A lone histidine stands in a loop of this site, which is otherwise built largely from helices bearing acidic, polar and nonpolar side chains. The target was a DUF982 domain-containing protein from Phyllobacterium myrsinacearum, possibly just one domain of it, and the binder was an antibody Fv. All structures and binding effects here were computed and would need confirming by experiment.

Target: MVVLMMECQYNMVTRGLGCFWASHIMRKLTFESVTVETRQIGTYRSIASVKEAAEFLSDDWPARHGPSYLAAQQICLDALNGERTVGEARKAFIAAAKTVDIFVQDRR

Starting binder: VH: EVKLVESGEGLVKPGGSLKLSCAASGFLFYAFAMSWVRQTPEKRLDWVAYINPSGSQTYYADTVKGRFTISRDNARNTLYLQMSSLKSEDTAMYYCTRSAFLTHPNLIRVWGTGTTVTVSS VL: DIVMTQSQKFMSTSVGDRVSVTCKASQNIDNELAWYQQKSGQSPKVVIYSASTRNSGVPDRFTGSGSGTDFTLTISNVQSEDLAEYFCHQDDSFPLTFGGGTKLEIK

Modelled complex:
């Protein structure tokens, strides 16, 4: 009930809206963490999966929704749907974060 | 910037019909559930209808069931509300709304600017 | 249907005060409750969701509490810009339902 649950045929339905949330098979698709600044200056969030990246883009993004943002959102959704890799999603998320200056470079 | 802009306002006599549209931008429209919520002249908020991302599941308030139809065109990033058999109690400001992503599909996160429907003789 | 009841229609307060707006669900909704703020002439906006989670950009003087059937929105150190109507809303089950609203007036 809390997760986006869509009616899903046993067979794959068309165009990205079918079964990717069905039967609770959705994976987090983890990646090496990315640190971003939140809406509160001086506060940071660690994003370590495609699911977390997609949620941050959709619900907590602190800046404008430019072309890199929309591309990141699309690539993250494609990765959740198994059509792109975890690495592609991470790279797209970082690129979007850089365009609005919220990406925190990890230096140790 | 997420934007939801409603249109189709009107003054309609009881028994009439009206179709509302909502143009969405700034997000992947097809990945979100959407709802219509109305605010009566008395400022009461009434949820009207809900549609899931694919459009395969819809839910309606009992007061509008059988008279209103929610639909979406994901290719055009547009949400619709077809209203028929309108009654005076349907008079309200109608808001297009978007849910949160993934973990809170029923949470209304974003509200449009609203469009007015007036039903009177 | 889950009935959401806000027993106070109006509340009056002063800048710097603490005010609590209450909401009661007619059945258990766990933490599936949101609080909306609507200022005059504007669309509603979410301030608290999941009963106690503050939406991004909402000042920390807004706190949500409660679970099950009894919920409270607390505004500490009330500011003049907090003048608004506050609605609770359950997102547990259809039909989705709102409370009747509580209008906060600042003296």
């Amino acid at each position: 009930m809390v997760v986006l649950m869509m009616e899903c045929q046993y067979n794959m339905v068309t165009r990205g809206l079918g079964c990717f949330w069905a039967s609770h098979i959705m994976r987090k698709l983890t990646f090496e963490s990315v640190t971003v600044e939140t809406r509160q200056i001086g506060t940071y969030r660690s994003i370590a999966s495609v699911k977390e990246a997609a949620e941050f883009l959709s619900d907590d993004w602190p800046a404008r929704h430019g072309p890199s943002y929309l591309a990141a959102q699309q690539i993250c959704l494609d990765a959740l749907n198994g059509e792109r890799t975890v690495g592609e999603a991470r790279k797209a998320f970082i690129a979007a974060a850089k365009t609005v200056d919220i990406f925190v470079q990890d230096r140790r | 910037e997420v934007k939801l802009v409603e249109s189709g306002e009107g003054l309609v006599k009881p028994g009439g019909s009206l179709k509302l549209s909502c143009a969405a931008s700034g997000f992947l429209f097809y990945a979100f559930a959407m709802s219509w919520v109305r605010q009566t002249p008395e400022k009461r908020l009434d949820w009207v209808a809900y549609i899931n991302p694919s459009g395969s599941q819809t839910y309606y308030a009992d007061t509008v069931k059988g008279r209103f139809t929610i639909s979406r065109d994901n290719a055009r990033n547009t949400l619709y509300l077809q209203m028929s058999s309108l009654k005076s109690e349907d008079t309200a400001m109608y808001y297009c709304t978007r849910s949160a992503f993934l973990t809170h599909p029923n949470l209304i996160r974003v509200w449009g600017t609203g469009t007015t429907v007036t039903v009177s003789s | 249907d889950i009935v959401m009841t806000q027993s106070q229609k109006f509340m009056s307060t002063s800048v710097g005060d603490r005010v609590s707006v209450t909401c009661k669900a007619s059945q258990n909704i766990d933490n599936e409750l949101a609080w909306y703020q609507q200022k005059s002439g504007q669309s509603p906006k979410v301030v608290i969701y999941s009963a106690s989670t503050r939406n991004s950009g909402v000042p920390d003087r807004f706190t949500g509490s409660g679970s099950g059937t009894d919920f409270t929105l607390t505004i500490s150190n009330v500011q003049s810009e907090d003048l608004a109507e506050y609605f609770c809303h359950q997102d547990d089950s259809f039909p989705l339902t709102f409370g009747g609203g509580t209008k906060l007036e600042i003296k």

Numbering runs sequentially along each chain, and binder residues are marked VH or VL. Each mutant was built on, and compared with, the reference, meaning the best design so far. The first reference was the starting binder, which had no reliable docking position.

## Mutant 1

If tested, VH P105->V/VL S56->A should come out behind the reference. The edits removed a proline's constraint from CDR-H3 and a hydroxyl from CDR-L2. Neither design docked convincingly, so contacts could not explain the drop.

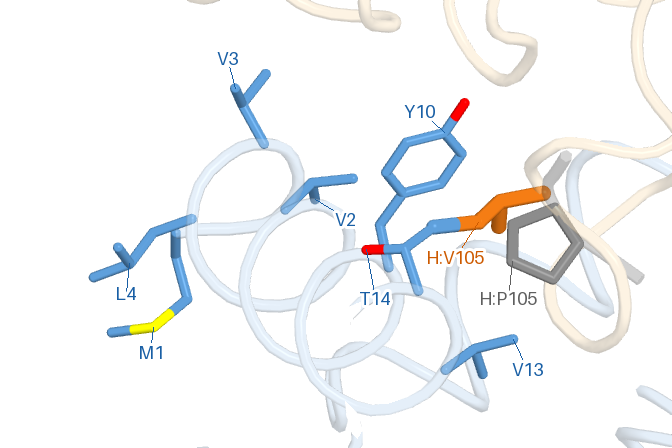
VH P105->V near target V3, L4 and Y10, with the old side chain gray, the new one orange and target residues blue. The close-ups each come from a single predicted structure, whose polar contacts are dashed; a bond that most other predictions lack is treated as absent in the text.

## Mutant 2

In terms of binding, VH F101->P/VH R109->K presumably made the binder inferior to the reference. CDR-H3 exchanged an aromatic ring for a backbone-restricting proline and kept its positive charge in a different form. Placement remained uncertain.

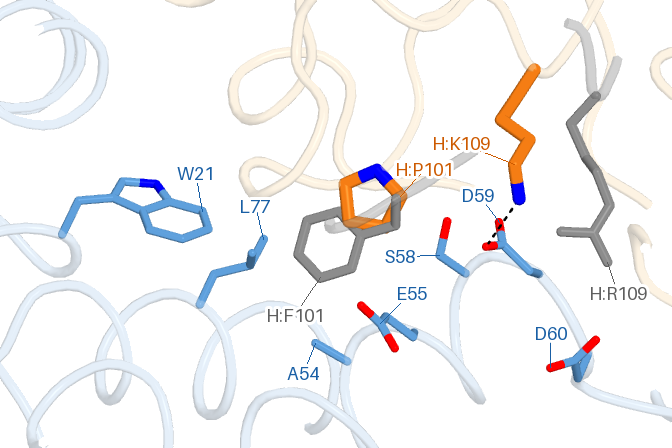
VH F101->P/VH R109->K near target S58, D59 and D60.

## Mutant 3

Put simply, VH F101->S/VL S56->L was predicted to make the binder stick less tightly. CDR-H3 lost nonpolar bulk while CDR-L2 gained some, and there was no trustworthy interface to show which mattered.

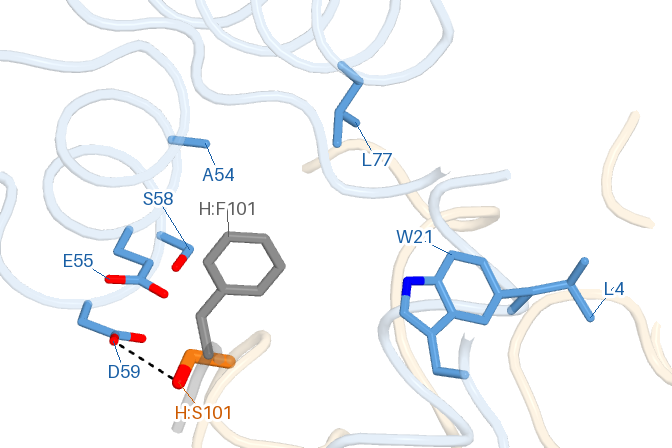
VH F101->S near target A54, E55 and S58.

## Mutant 4

Benchmarked against the reference, VH Y30->F/VH F101->I ranked lower for predicted binding. CDR-H1 lost a hydroxyl, and a branched aliphatic side chain replaced the CDR-H3 ring. Docking was again unresolved.

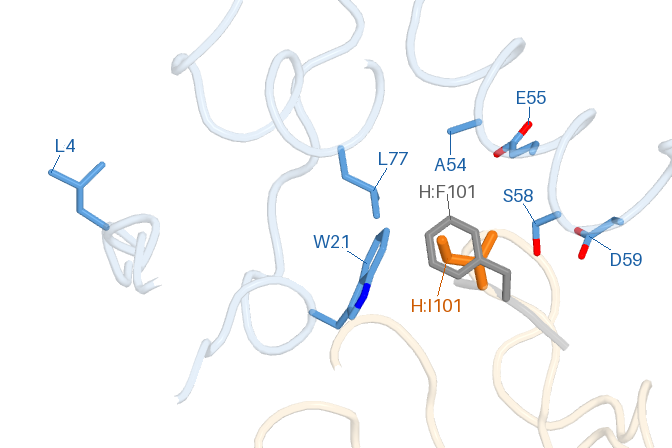
VH F101->I near target A54, S58 and L77.

## Mutant 5

If tested, VH Y30->R/VH F32->Y should come out roughly level with the reference. Adding a charge and moving a hydroxyl within CDR-H1 did not settle the binding position, and the starting binder was kept.

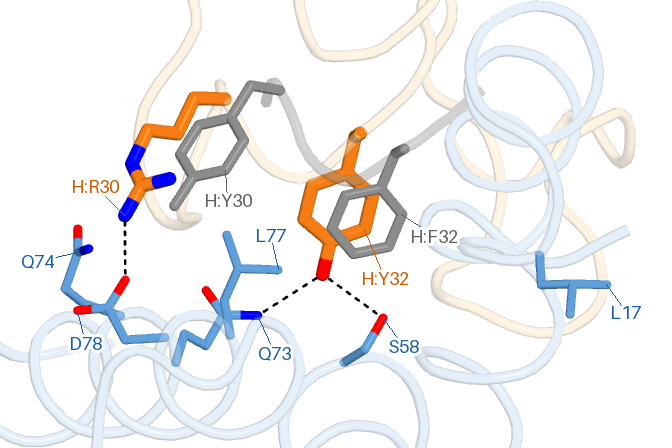
VH Y30->R/VH F32->Y near target Q73, Q74 and L77.

## Mutant 6

As for binding, VH R98->N/VH L102->W presumably left the binder weaker than the reference. CDR-H3 lost a positive charge at its base and gained a bulky indole further along. The model was too uncertain to implicate either.

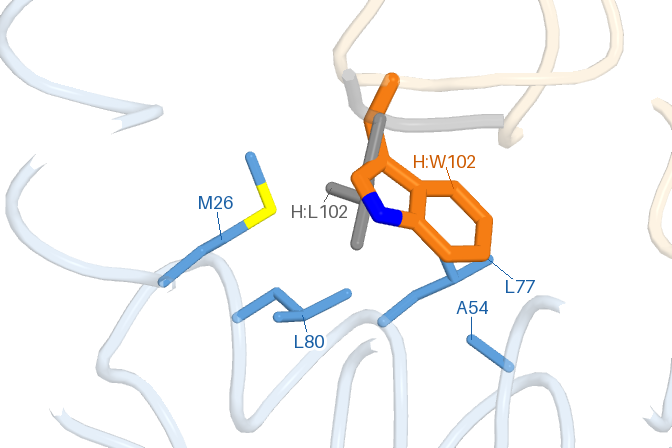
VH L102->W near target M26, A54 and L80, with the old binder laid onto the new pose.

## Mutant 7

VH F32->L/VH T103->G was expected, in short, to loosen the binder's hold. CDR-H1 gave up a ring, and CDR-H3 lost a side chain capable of hydrogen bonding. No dependable contacts emerged.

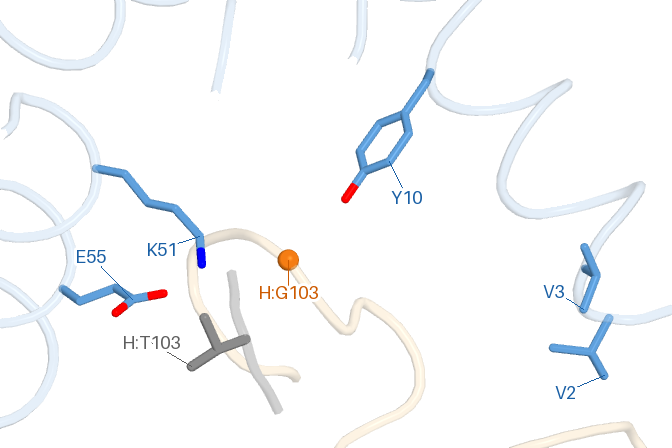
VH T103->G near target K51 and E55.

## Mutant 8

Set against the reference, VH N52->L/VH L102->D ranked lower for computed binding. CDR-H2 became more hydrophobic, while a CDR-H3 leucine became an acid, which is costly to bury. With placement still unclear, the cause stayed unknown.

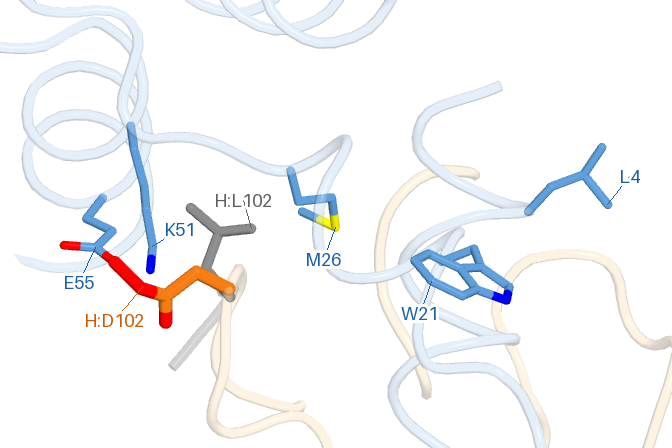
VH L102->D near target M26, K51 and E55.

## Mutant 9

If tested, VH Q57->E/VH A100->G should come out ahead of the reference. The binder now docked in a credible position, yet VH E57 in CDR-H2 made no stable contact and VH G100 only grazed target D59. Glycine may have let CDR-H3 adopt a better-fitting shape, but neither edit was tried alone. Both were carried into the new reference.

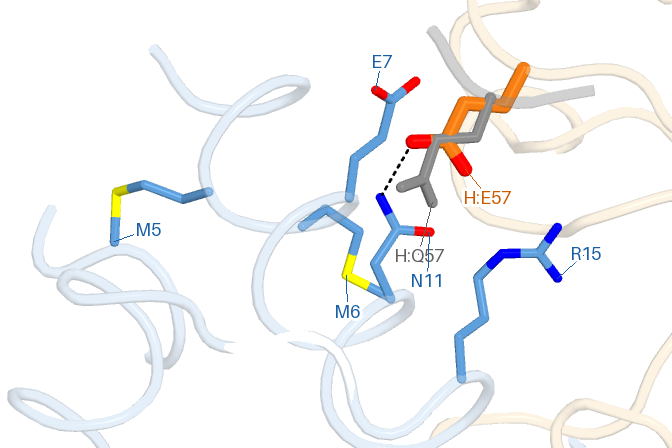
VH Q57->E near target E7, N11 and R15.

## Mutant 10

For binding, VH Y30->K/VL S56->E presumably left the binder about on par with the reference. VH Y30 had hydrogen-bonded to target Q74 and rested against target L77, whereas lysine merely brushed Q74. VL S56 had hydrogen-bonded to target R39 and lain against target D60. Glutamate touched both, but lost the bond and brought negative charge close to D60.

The binder shifted, and the contacts did not explain why these losses cost so little. The reference stood.

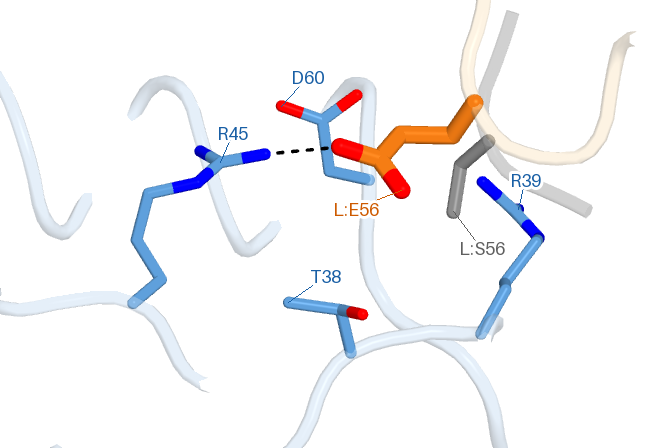
VL S56->E near target R39 and D60.

## Mutant 11

Put simply, VH S99->H/VH F101->I was predicted to make the binder stick more tightly. VH position 99 made no lasting contact with either side chain. VH F101 had covered target A54, E55, S58 and L80, and the smaller isoleucine kept only A54 and S58.

As the binder moved, VH F32 met target Q73, VH L102 packed against target E55, and VH T103 hydrogen-bonded to target K51, although VH Y30 left target L77. Removing the ring may have let its neighbors settle closer. The same isoleucine had fared poorly in mutant 4, however, so any benefit probably depended on context. Both edits joined the reference.

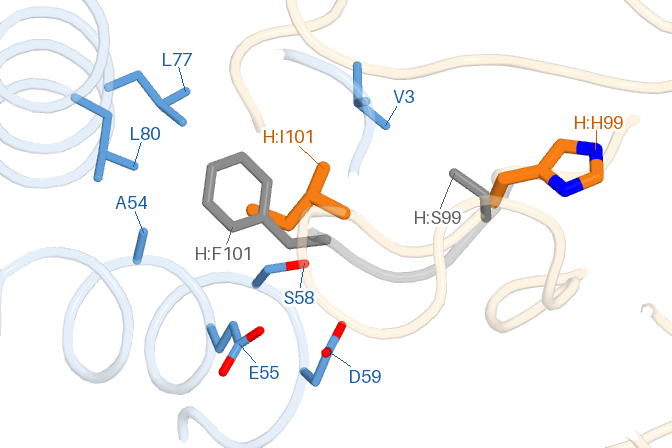
VH S99->H/VH F101->I near target A54, E55, S58 and L80.

## Mutant 12

Compared with the reference, VH Y50->W/VL S56->Y ranked lower for predicted binding. Tryptophan reached target Y10 from a CDR-H2 position that had lacked stable contacts. The VL tyrosine lay against target T38, giving up serine's hydrogen bond to R39 and its contact with D60.

In the shifted complex, VH P105 also met target Y10 and VH R109 formed a salt bridge with target D60. These gains apparently did not repay the rearrangement, and the mutant was dropped.

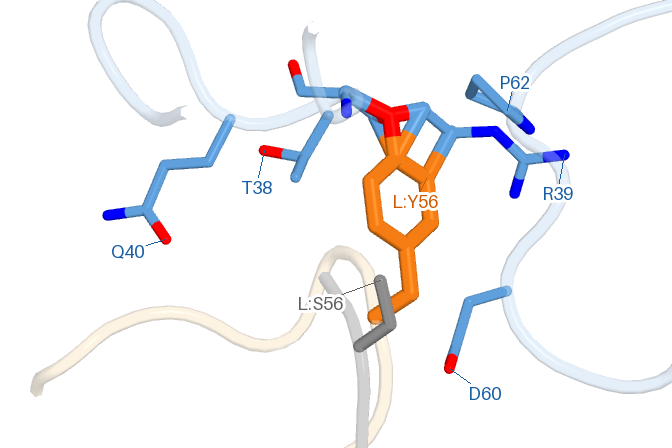
VL S56->Y near target T38, R39 and D60.

## Mutant 13

If tested, VH Y30->K/VH N106->M should come out ahead of the reference. Lysine again traded tyrosine's hydrogen bond to target Q74 for a glancing touch, and VH position 106 in CDR-H3 had no persistent contact before or after. The binder shifted, but the contacts did not account for the gain. Together with mutant 10, this suggested that the tyrosine was dispensable. Both edits entered the reference.

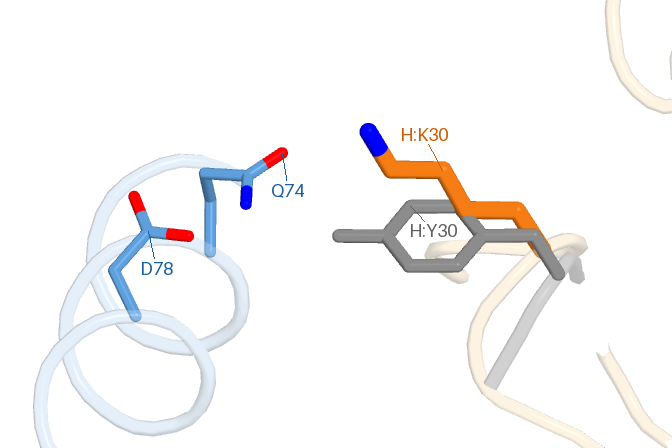
VH Y30->K near target Q74 and D78.

## Mutant 14

In terms of binding, VH L28->S/VH I101->V presumably made the binder far inferior to the reference. VH L28 had packed against target Q73 and Q74, with a backbone hydrogen bond to Q73, while VH I101 had rested on target A54 and S58. With both shortened, the binder no longer docked reliably. Thinning the packing in CDR-H1 and CDR-H3 at once plausibly removed too much support.

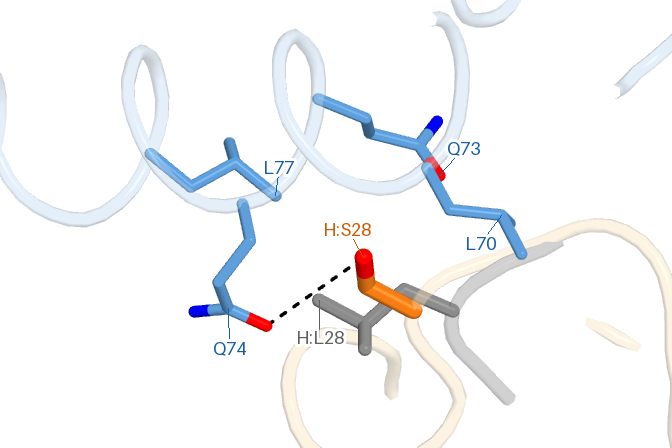
VH L28->S near target L70, Q73, Q74 and L77.

## Mutant 15

Simply stated, VH N52->I/VL S56->E was predicted to make the binder stick far less tightly. VH N52 had made no stable contact, and isoleucine only skimmed target E7. The VL glutamate again replaced the hydrogen bond to target R39 with simple packing and sat near the like-charged target D60. VH I101 also lost its hold on target A54 and S58.

Because that glutamate had been tolerated in mutant 10, repulsion alone was an unlikely explanation. The CDR-H2 edit or the altered background may have contributed.

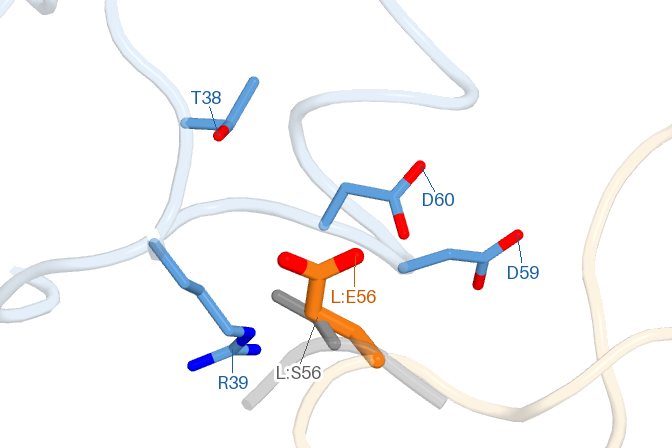
VL S56->E near target R39, D59 and D60.

## Mutant 16

Benchmarked against the reference, VH G26->M/VH R109->L ranked far lower for predicted binding. Methionine in CDR-H1 kept glycine's backbone hydrogen bond to target H65 and added packing there. Leucine still touched target D59 but could not reproduce arginine's salt bridge with it. The binder shifted, and VH E1 lost contact with target R64. Leaving D59 without its charged partner was a likely cost, though replacing glycine may also have strained the loop.

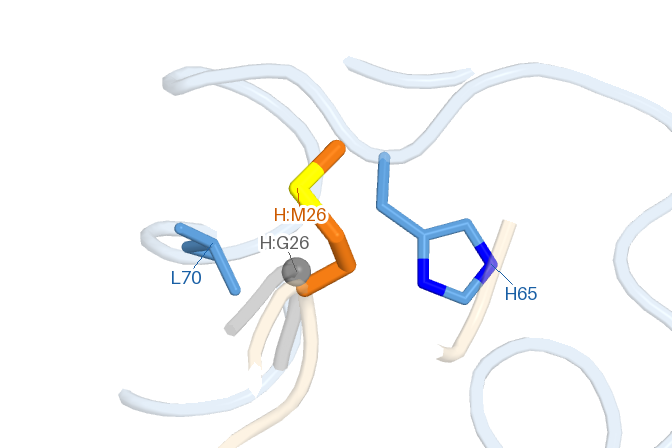
VH G26->M near target H65 and L70.

## The resulting design

Mutant 13 was the best overall, carrying VH Y30->K/Q57->E/S99->H/A100->G/F101->I/N106->M and an unchanged VL. Its predicted binding ranked far above the starting binder's, with moderate confidence in the modelled interface.

Final binder: VH: EVKLVESGEGLVKPGGSLKLSCAASGFLFKAFAMSWVRQTPEKRLDWVAYINPSGSETYYADTVKGRFTISRDNARNTLYLQMSSLKSEDTAMYYCTRHGILTHPMLIRVWGTGTTVTVSS VL: DIVMTQSQKFMSTSVGDRVSVTCKASQNIDNELAWYQQKSGQSPKVVIYSASTRNSGVPDRFTGSGSGTDFTLTISNVQSEDLAEYFCHQDDSFPLTFGGGTKLEIK

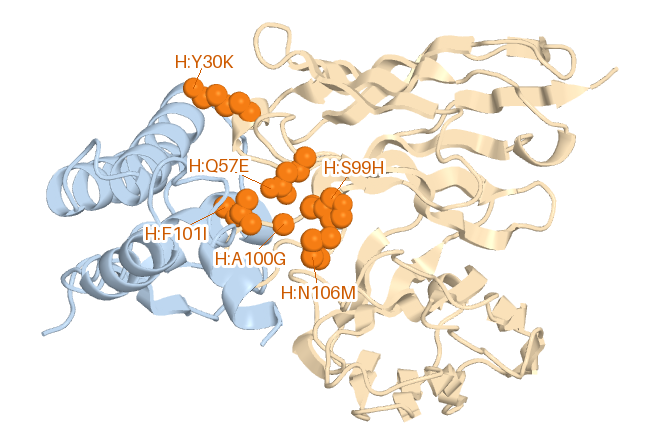
The whole final complex, with the target pale blue, the binder pale orange and side chains that differ from the start as orange spheres.

## What the target wanted

The predictions favored an interface led by CDR-H3. It offered aliphatic side chains, with VH I101 on target A54 and S58, and VH L102 on target M26, K51, E55 and L80. Polar partners accompanied them: the VH T103 hydroxyl for target K51 and E55, VH R98 for the backbone of target S58, and positively charged VH R109 for target D59.

CDR-H1 supplied hydrophobic VH L28 against target Q73 and Q74, aromatic VH F32 against target S58 and Q73, and the backbone of VH G26 for target H65. Framework VH E1 touched target R64, and small, polar VL S56 hydrogen-bonded to target R39.

The predictions argued against shrinking VH L28 and I101 together, removing the charge at VH 109, or putting bulky or acidic residues at VL 56. Aromatic rings at VH 30 and 101 appeared unnecessary. Since every mutant paired two edits, these preferences for individual positions remained inferences.